User: A tryptophan lies on a strand in the middle of this site, on an SH3 domain-containing protein from Pseudonocardiaceae. How does a minibinder sit against it?

Target: MNKIIGSAAATLLATGLALGTGTAHADVSAQCTQVWQYQVTAYGDMTDAQSGGSFVGWAIQGDVFNVRIKGSPRYYGANVNNGKWGWVLASKLQYTGNTWCA

Starting binder: QNFLEFEADPDTNFGPLANAAIAVVNEIVKKYGEKALKFVLRAFNKLSDKYKDLDDEKEIEKIFKEMFEKKYKKKLKEYLKNQ

Folding the sequences together gives this model.
């Protein structure tokens, strides 16, 4: 059975029976993209890279920053107050407790 | 000074645009006080997209000063009265 070489893509689906419903955890695959709402706690740079990168604007204290990628040292997301997307130092962000799938 | 904490974060590559903007922001905040900072940064975030391709820091400083005087000075004064 496992010797069938052409099964890589189909096996992820078809063998869910023997591996449990490999789809039992795949219920999360119907999930959207998780978004975490943060607030900017101190003025900081928005850049175009997770580390380093070129300046694209400022995150201003009090701005709402909706995070898509929790990298290091910066998180990537949308600054609601200026409409810019970019990377902001996590140390200048505080989670509001609000999260949703988009 | 609190203003120094929002200057370049570690490893940010500032170009002439960001350097000029910071210099002019510092000048305006020195004149009008720290309560002006948020207003000025929001204004310059809007202006930065228009002038992002200029490469002469002193020319950009001049432009930001002139645009501030022309478009934002009265609005800043109104903003400060309502703070």
């Amino acid at each position: 059975m496992n010797k069938i070489i052409g099964s890589a893509a189909a096996t992820l689906l078809a063998t869910g029976l023997a591996l449990g419903t490999g789809t039992a955890h795949a219920d999360v695959s119907a999930q959207c993209t998780q978004v975490w709402q943060y607030q900017v706690t101190a003025y900081g740079d928005m850049t175009d890279a997770q580390s380093g990168g070129s300046f694209v604007g400022w995150a201003i204290q009090g701005d709402v920053f909706n995070v898509r990628i929790k990298g290091s040292p910066r998180y990537y997301g949308a600054n609601v107050n200026n409409g810019k997307w970019g990377w902001v130092l996590a140390s200048k962000l505080q989670y509001t407790g609000n999260t949703w799938c988009a | 000074q609190n203003f120094l904490e929002f200057e370049a974060d570690p490893d940010t590559n500032f170009g002439p645009l960001a350097n000029a903007a910071i210099a002019v922001v510092n000048e305006i905040v020195k004149k009008y006080g720290e309560k002006a900072l948020k207003f000025v940064l929001r204004a310059f975030n809007k202006l930065s997209d228009k002038y992002k391709d200029l490469d002469d820091e002193k020319e950009i400083e001049k432009i930001f000063k002139e645009m501030f005087e022309k478009k934002y000075k009265k609005k800043l004064k109104e903003y400060l009265k309502n703070q």

Advisor: Two binder helices flank that tryptophan, the target's W58, while a binder loop runs past the target's D45, F55 and R74. Every structure and outcome discussed here is computed, not measured. Each step mutates the parent, meaning the best binder so far.

User: Start with E5T/L37Y/D49N. E5 has no steady contact, L37 rests on target Y43, and D49 forms a salt bridge with target K84.

Advisor: This is predicted to weaken binding. Y37 only grazes the tyrosine, and N49 hydrogen-bonds to the lysine. Giving up the charge pair may contribute.

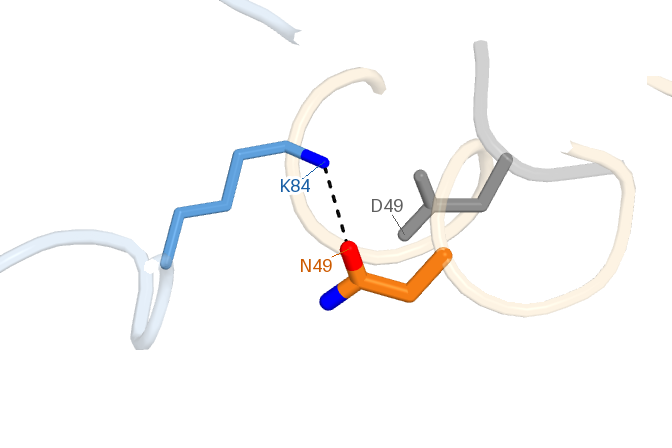
D49N beside target K84, with the old side chain gray, the new one orange and target residues blue. These views use one predicted model apiece and draw its polar contacts as dashes; the discussion ignores those that don't recur across predictions.

User: What about E5Y/E7R/N45F? Neither glutamate holds the target, while N45 in helix 2 touches target W58 and K84 and hydrogen-bonds to the W58 backbone.

Advisor: The variant is predicted to bind more weakly. F45 lies against target G57, N82 and K84, but its ring cannot make that hydrogen bond, a plausible cost.

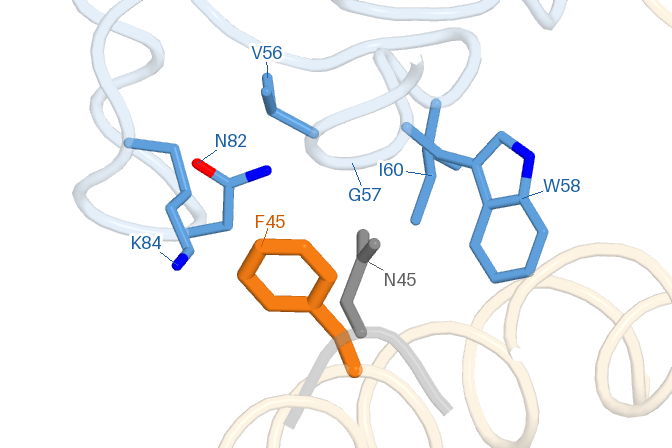
N45F with target G57, W58, N82 and K84.

User: And D9Y/L37M/L41F? Loop residue D9 pairs with target K92 and hydrogen-bonds with target D45. Both leucines touch target Y43, and L41 also meets W58 and I60.

Advisor: These are expected to hurt. M37 and F41 keep the same partners, whereas Y9 retains only a contact with target L89, so the loop's lost polar bonds are the likelier cause.

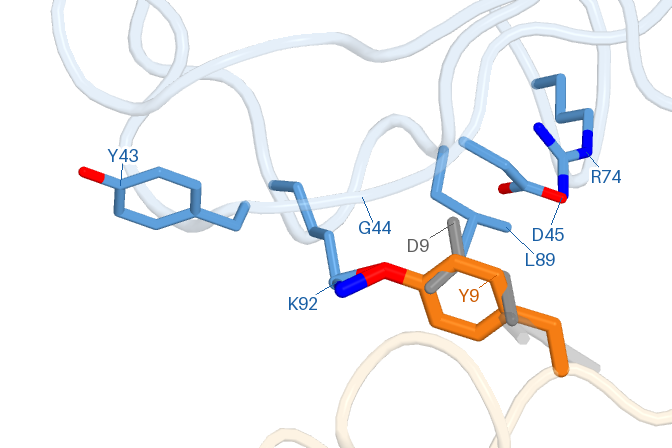
D9Y with target D45, L89 and K92.

User: Consider T12L/N13T/A21Y. T12 hydrogen-bonds to target D45 and R74, N13 pairs backbone to backbone with target G53 and F55, and A21 touches target W58.

Advisor: The set is predicted to be strongly deleterious, and no reliable pose emerges. Leucine lacks threonine's hydroxyl and tyrosine could crowd the tryptophan, but both explanations are conjecture.

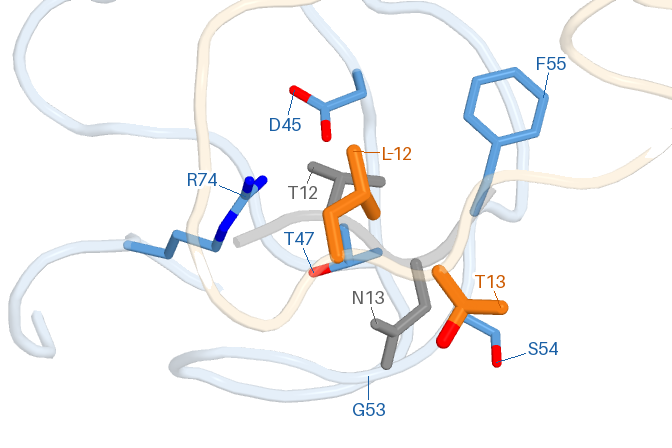
T12L/N13T with target D45, G53, F55 and R74.

User: How about D9S/D11L/N45F? D9 and D11 form salt bridges with target K92 and R74 respectively, and N45 bonds to the target's W58 backbone.

Advisor: Binding is predicted to weaken sharply, with no dependable placement of the binder. Removing three polar attachments together may be too much.

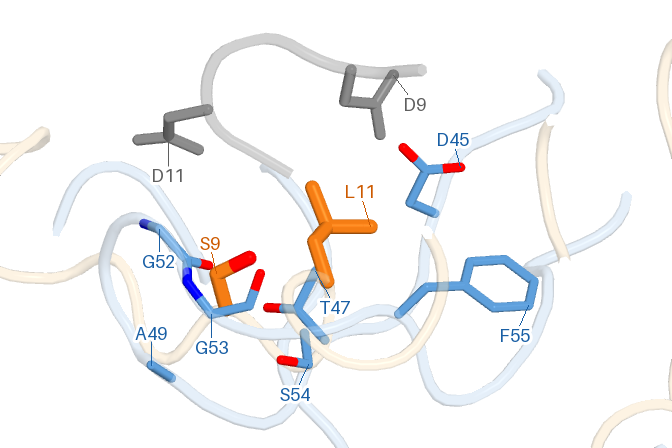
D9S/D11L laid onto the parent's pose, near target D45, T47, G52 and F55.

User: What does A21S/E57Q do? A21 in helix 1 touches target W58, and E57 in helix 3 has no lasting contact.

Advisor: The pair is predicted to strengthen binding and becomes the parent. S21 still touches the tryptophan and adds a hydrogen bond, while L17 now meets target F55 and V56. Q57 stays clear, so the small hydroxyl is the likelier contributor, though it is not isolated.

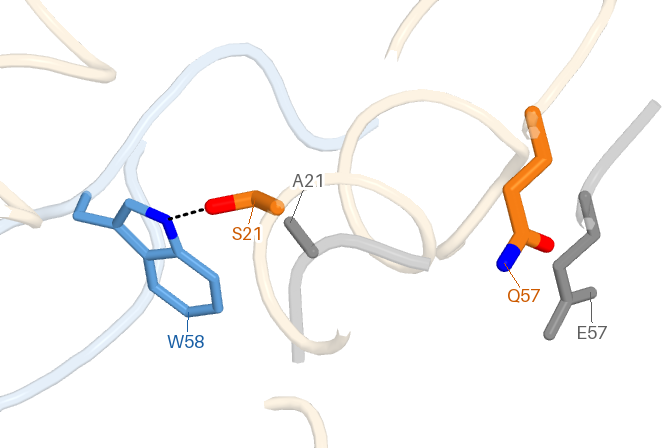
A21S/E57Q, with target W58 drawn.

User: Then F14W/N45D/K50E? F14 lies on target F55, N45 bonds to the target's W58 backbone and touches N82, and K50 has no steady partner.

Advisor: This is predicted to be beneficial, and all three carry forward. W14 spans target D45, F55 and W58. The binder's D45 keeps the backbone bond, adds one to target N82 and sits against K84. Meanwhile D9 leaves target D45 and pairs with R74, and E7's backbone bonds to target K92. A broader ring and an acid beside a lysine could both help.

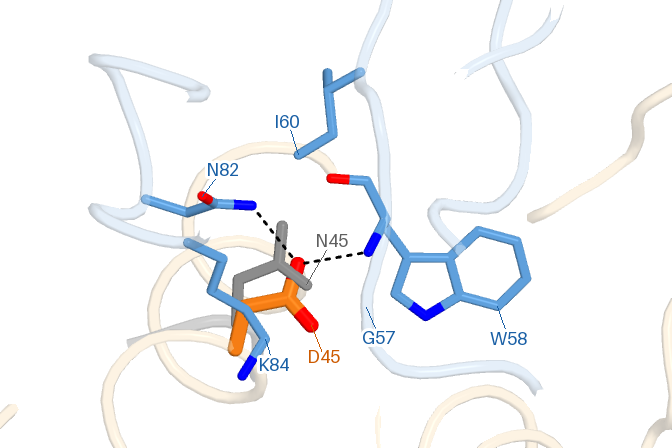
N45D with target W58, N82 and K84.

User: What of L4F/I22A/L37F? L4 touches target Y43 and W58, I22 touches W58, and L37 touches Y43.

Advisor: Weaker binding is predicted. F37 stays on the tyrosine, but F4 keeps only the tryptophan and A22 loses contact. Thinner cover over these target rings probably costs something.

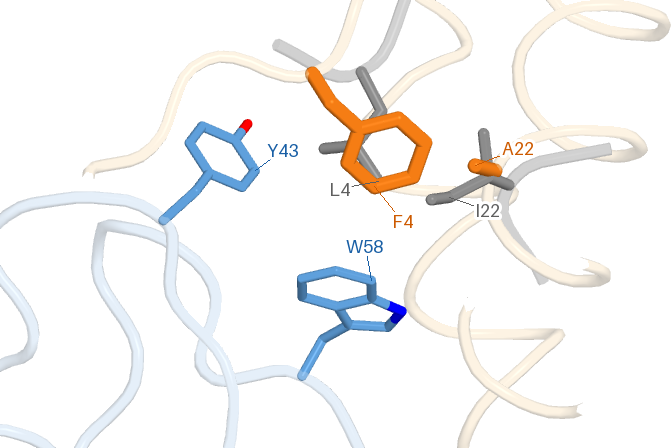
L4F/I22A with target Y43 and W58.

User: Take D9E/D11S/S48A. D9 pairs with target R74, D11 now only brushes target G52 and G53, and S48 hydrogen-bonds to target K84.

Advisor: They are expected to hurt badly. E9 bonds to target S51 instead of the arginine, S11 remains peripheral, and A48 loses its bond. T12 also leaves target F55, suggesting that the longer acid may unsettle the loop.

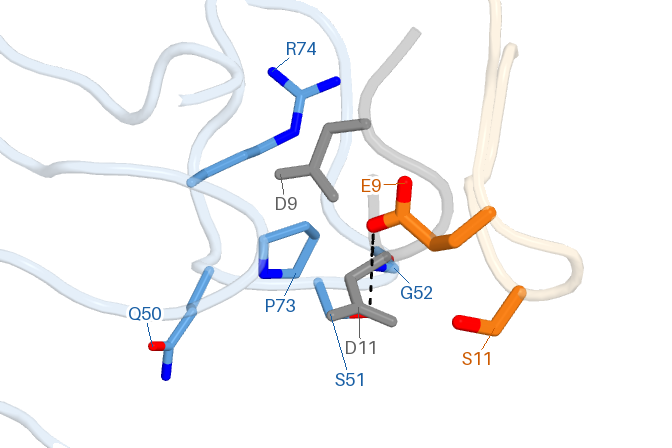
D9E/D11S near target S51, G52 and R74, with the parent laid onto the new pose.

User: And T12I/R42K/K46E? T12 bonds to target D45 and R74, R42 pairs with target D63 and touches I60 and N81, and K46 has no regular contact.

Advisor: The variant is predicted to bind far more weakly. I12 still lies against target D45 and T47 but makes neither hydrogen bond, and K42 loses the salt bridge. Similar shape or charge seems insufficient, although either mutation could dominate.

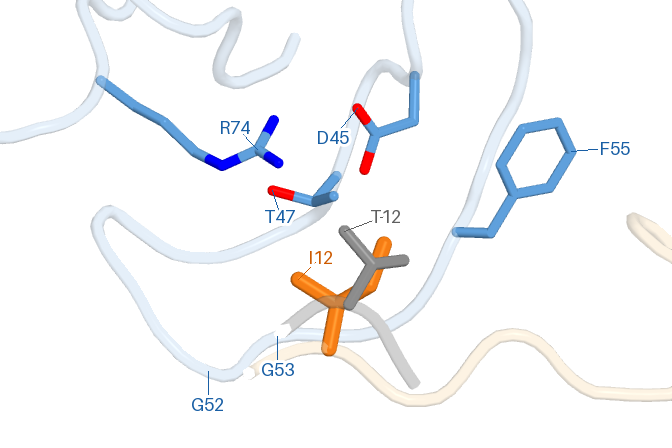
T12I with target D45, T47 and R74.

User: What happens with F6W/D11I/T12L? F6 rests on target Y43 and W58, D11 skims the target's glycines, and T12 has its hydrogen bonds.

Advisor: A large loss of binding is predicted. W6 keeps only target W58, I11 has no steady contact, and L12 just grazes target G52. N13 also loses bonds to target G52 and G53, so the loop may need threonine's hydroxyl to stay seated.

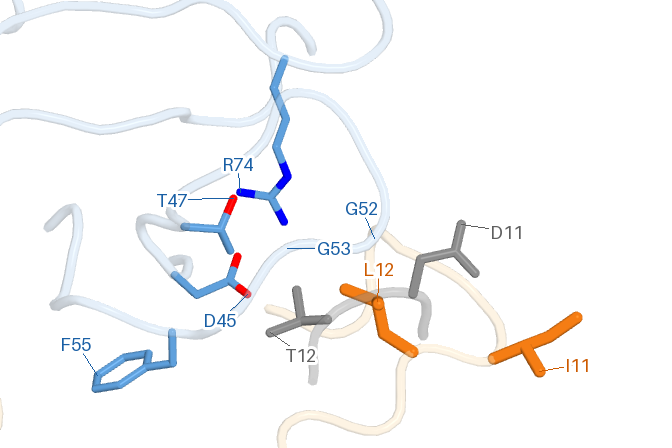
T12L/D11I with target D45, G52, G53 and R74.

User: How does E7P/A18I/R42H fare? E7's backbone bonds to target K92, A18 touches target F55, and R42 pairs with target D63.

Advisor: It is predicted to be highly deleterious, leaving no trustworthy pose. Proline restricts the backbone, isoleucine adds bulk and histidine is mostly uncharged; any could be responsible.

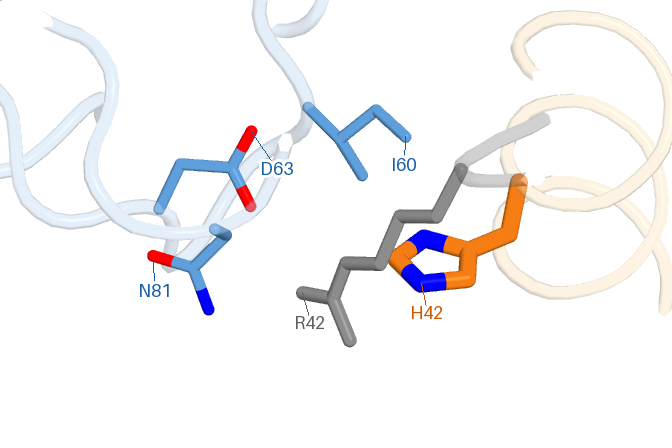
R42H with target I60, D63 and N81.

User: And D11S/L17Q/K77E? D11 brushes target G52 and G53, L17 touches target F55, and K77 in helix 3 has no steady contact.

Advisor: This variant is predicted to bind more tightly and becomes the parent. S11 still only brushes the glycines, and neither Q17 nor E77 holds the target. Elsewhere N13 gains a bond to target S54 and K38 reaches target Q61, while other contacts lapse, so the contacts offer no clear explanation. D11S also appeared in an unfavorable set, which shows how much accompanying mutations matter.

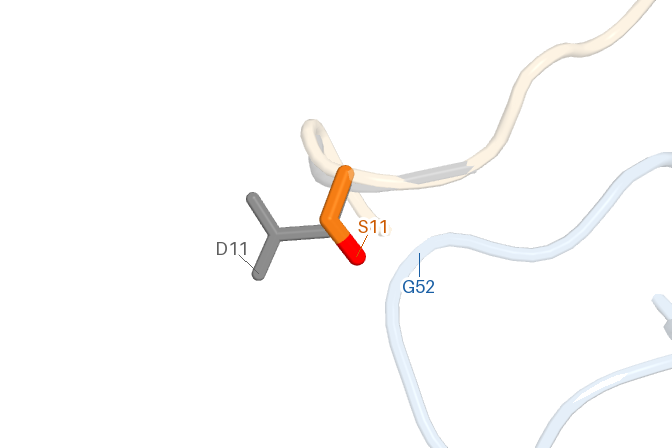
D11S beside target G52.

User: What about F6I/K38R/D49S? F6 covers target Y43, G44 and W58. K38 lies along target Y43, I60 and Q61, bonding to the Q61 backbone, and D49 pairs with target K84.

Advisor: Binding is predicted to weaken greatly. I6 and S49 lose their contacts, and R38 keeps only I60 and the backbone bond. Uncovering the tyrosine and losing the salt bridge probably add up.

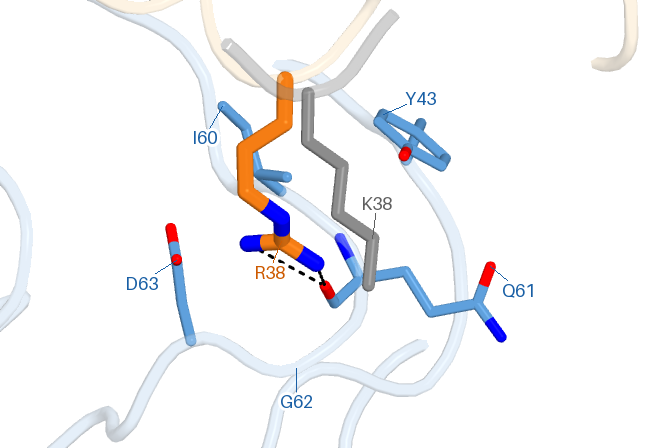
K38R with target Y43, I60 and Q61.

User: Consider N13R/K38S/R42V. N13 bonds to target G53, S54 and F55, while K38 and R42 both lie on target I60.

Advisor: These are expected to hurt severely, and the binder's position becomes uncertain. Serine and valine are presumably too short to replace the long basic side chains, and arginine may fit the loop poorly.

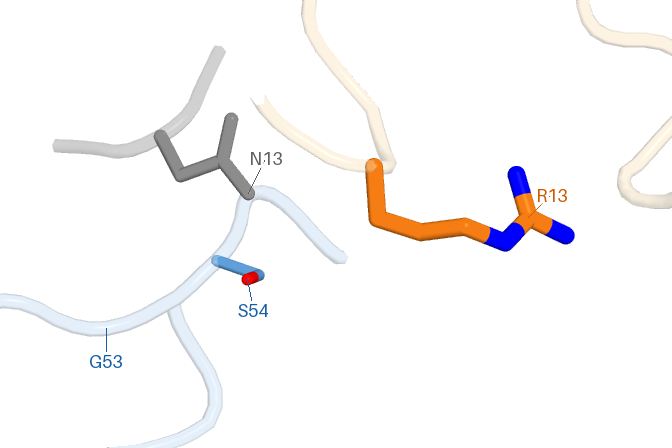
N13R laid onto the parent's pose, beside target G53 and S54.

User: And L4F/S11G/R42H? L4 now just grazes target W58, S11 skims the target's glycines, and R42 pairs with target D63.

Advisor: Much weaker binding is predicted. F4 finds target Y43 and G11 stays peripheral, but H42 keeps only target I60. T12 and N13 each lose a hydrogen bond too. The missing salt bridge is a suspect, since every replacement of R42 belongs to an unfavorable set.

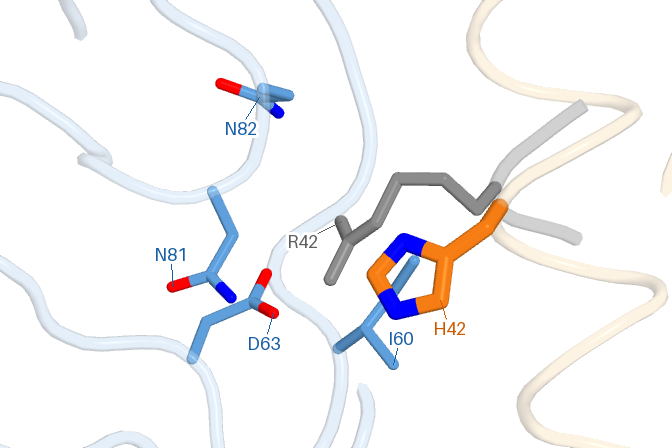
R42H with target I60, D63, N81 and N82.

User: What does N13T/W14N/D49E do? N13 bonds along target G53 to F55, W14 spans target D45, F55 and W58, and D49 pairs with target K84.

Advisor: It is predicted to be strongly deleterious. The pose shifts, T13 bonds only to the target's G53 backbone, and N14 and E49 have no steady partners. Losing the large ring may remove a central support.

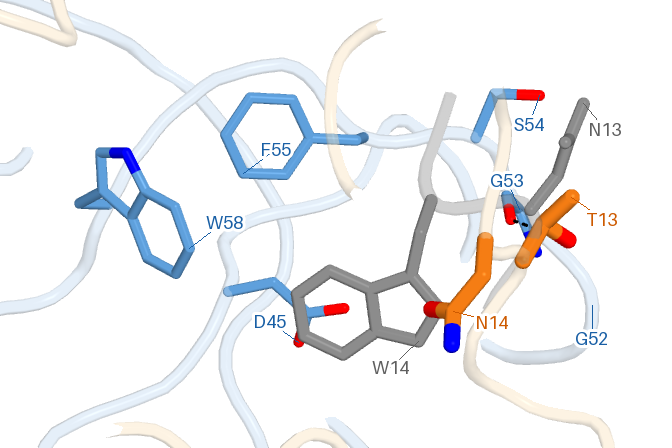
N13T/W14N with target D45, G53, F55 and W58.

User: How about N13L/K38R? N13 bonds to target G53, S54 and F55, and K38 lies along target Y43, I60 and Q61.

Advisor: The pair is predicted to bind far more weakly. L13 holds only target G53, R38 again leaves Y43, and S21 and I22 come off target W58. Asparagine and lysine seem to fit in ways that these substitutes do not.

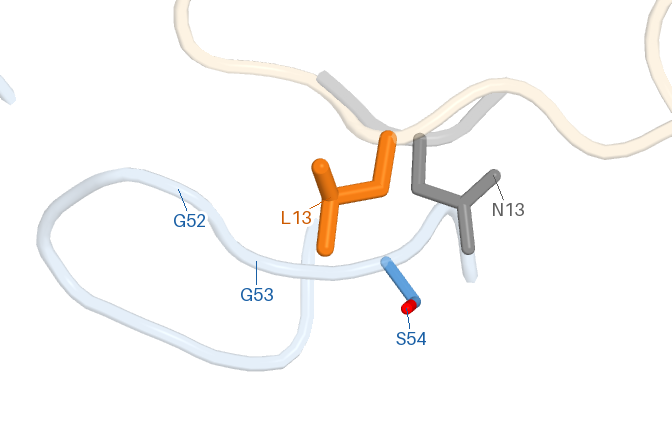
N13L with target G52, G53 and S54.

User: And S11D/W14Y/E77K? S11 skims target G52 and G53, W14 spans target D45, F55 and W58, and E77 has no steady contact.

Advisor: This is expected to hurt considerably. Y14 hydrogen-bonds to target D45 and touches F55 but misses W58, as phenylalanine did. That shorter reach may matter, although the other two mutations also undo part of an earlier gain.

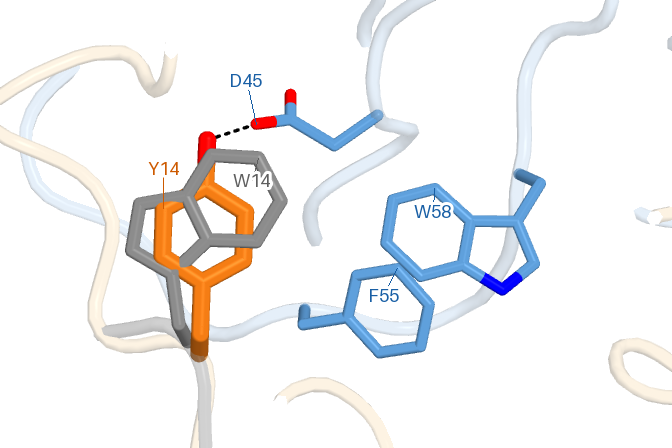
W14Y with target D45, F55 and W58.

User: Which design comes out best, and what does this target want?

Advisor: The best carries D11S/F14W/L17Q/A21S/N45D/K50E/E57Q/K77E. It has a confidently modelled interface and is predicted to bind far more tightly than the start.

Final binder: QNFLEFEADPSTNWGPQANASIAVVNEIVKKYGEKALKFVLRAFDKLSDEYKDLDDQKEIEKIFKEMFEKKYKKKLEEYLKNQ

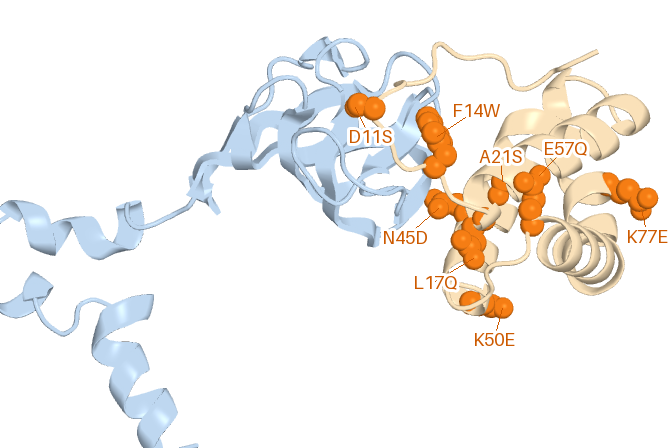
The whole final complex, with the target pale blue, the binder pale orange and side chains that differ from the start as orange spheres.

The predictions favor enclosing target W58 and Y43 with nonpolar side chains: the binder's F6, I22, L37 and L41, the stem of K38, and a tryptophan at 14 that also reaches target F55. A small serine suits position 21.

Around that core, they favor precisely sized polar groups. In the binder's loop, D9 pairs with target R74, T12 bonds to target D45 and R74, and N13 follows target G53 to F55. On helix 2, R42 pairs with target D63, and aspartates at 45 and 49 meet target K84.

Because mutations come in groups, each preference is an inference. The predictions argue against hydrophobic replacements at binder positions 9, 12, 13 and 45, smaller side chains at 6 and 14, and even conservative swaps such as D9E, K38R, R42K and D49E.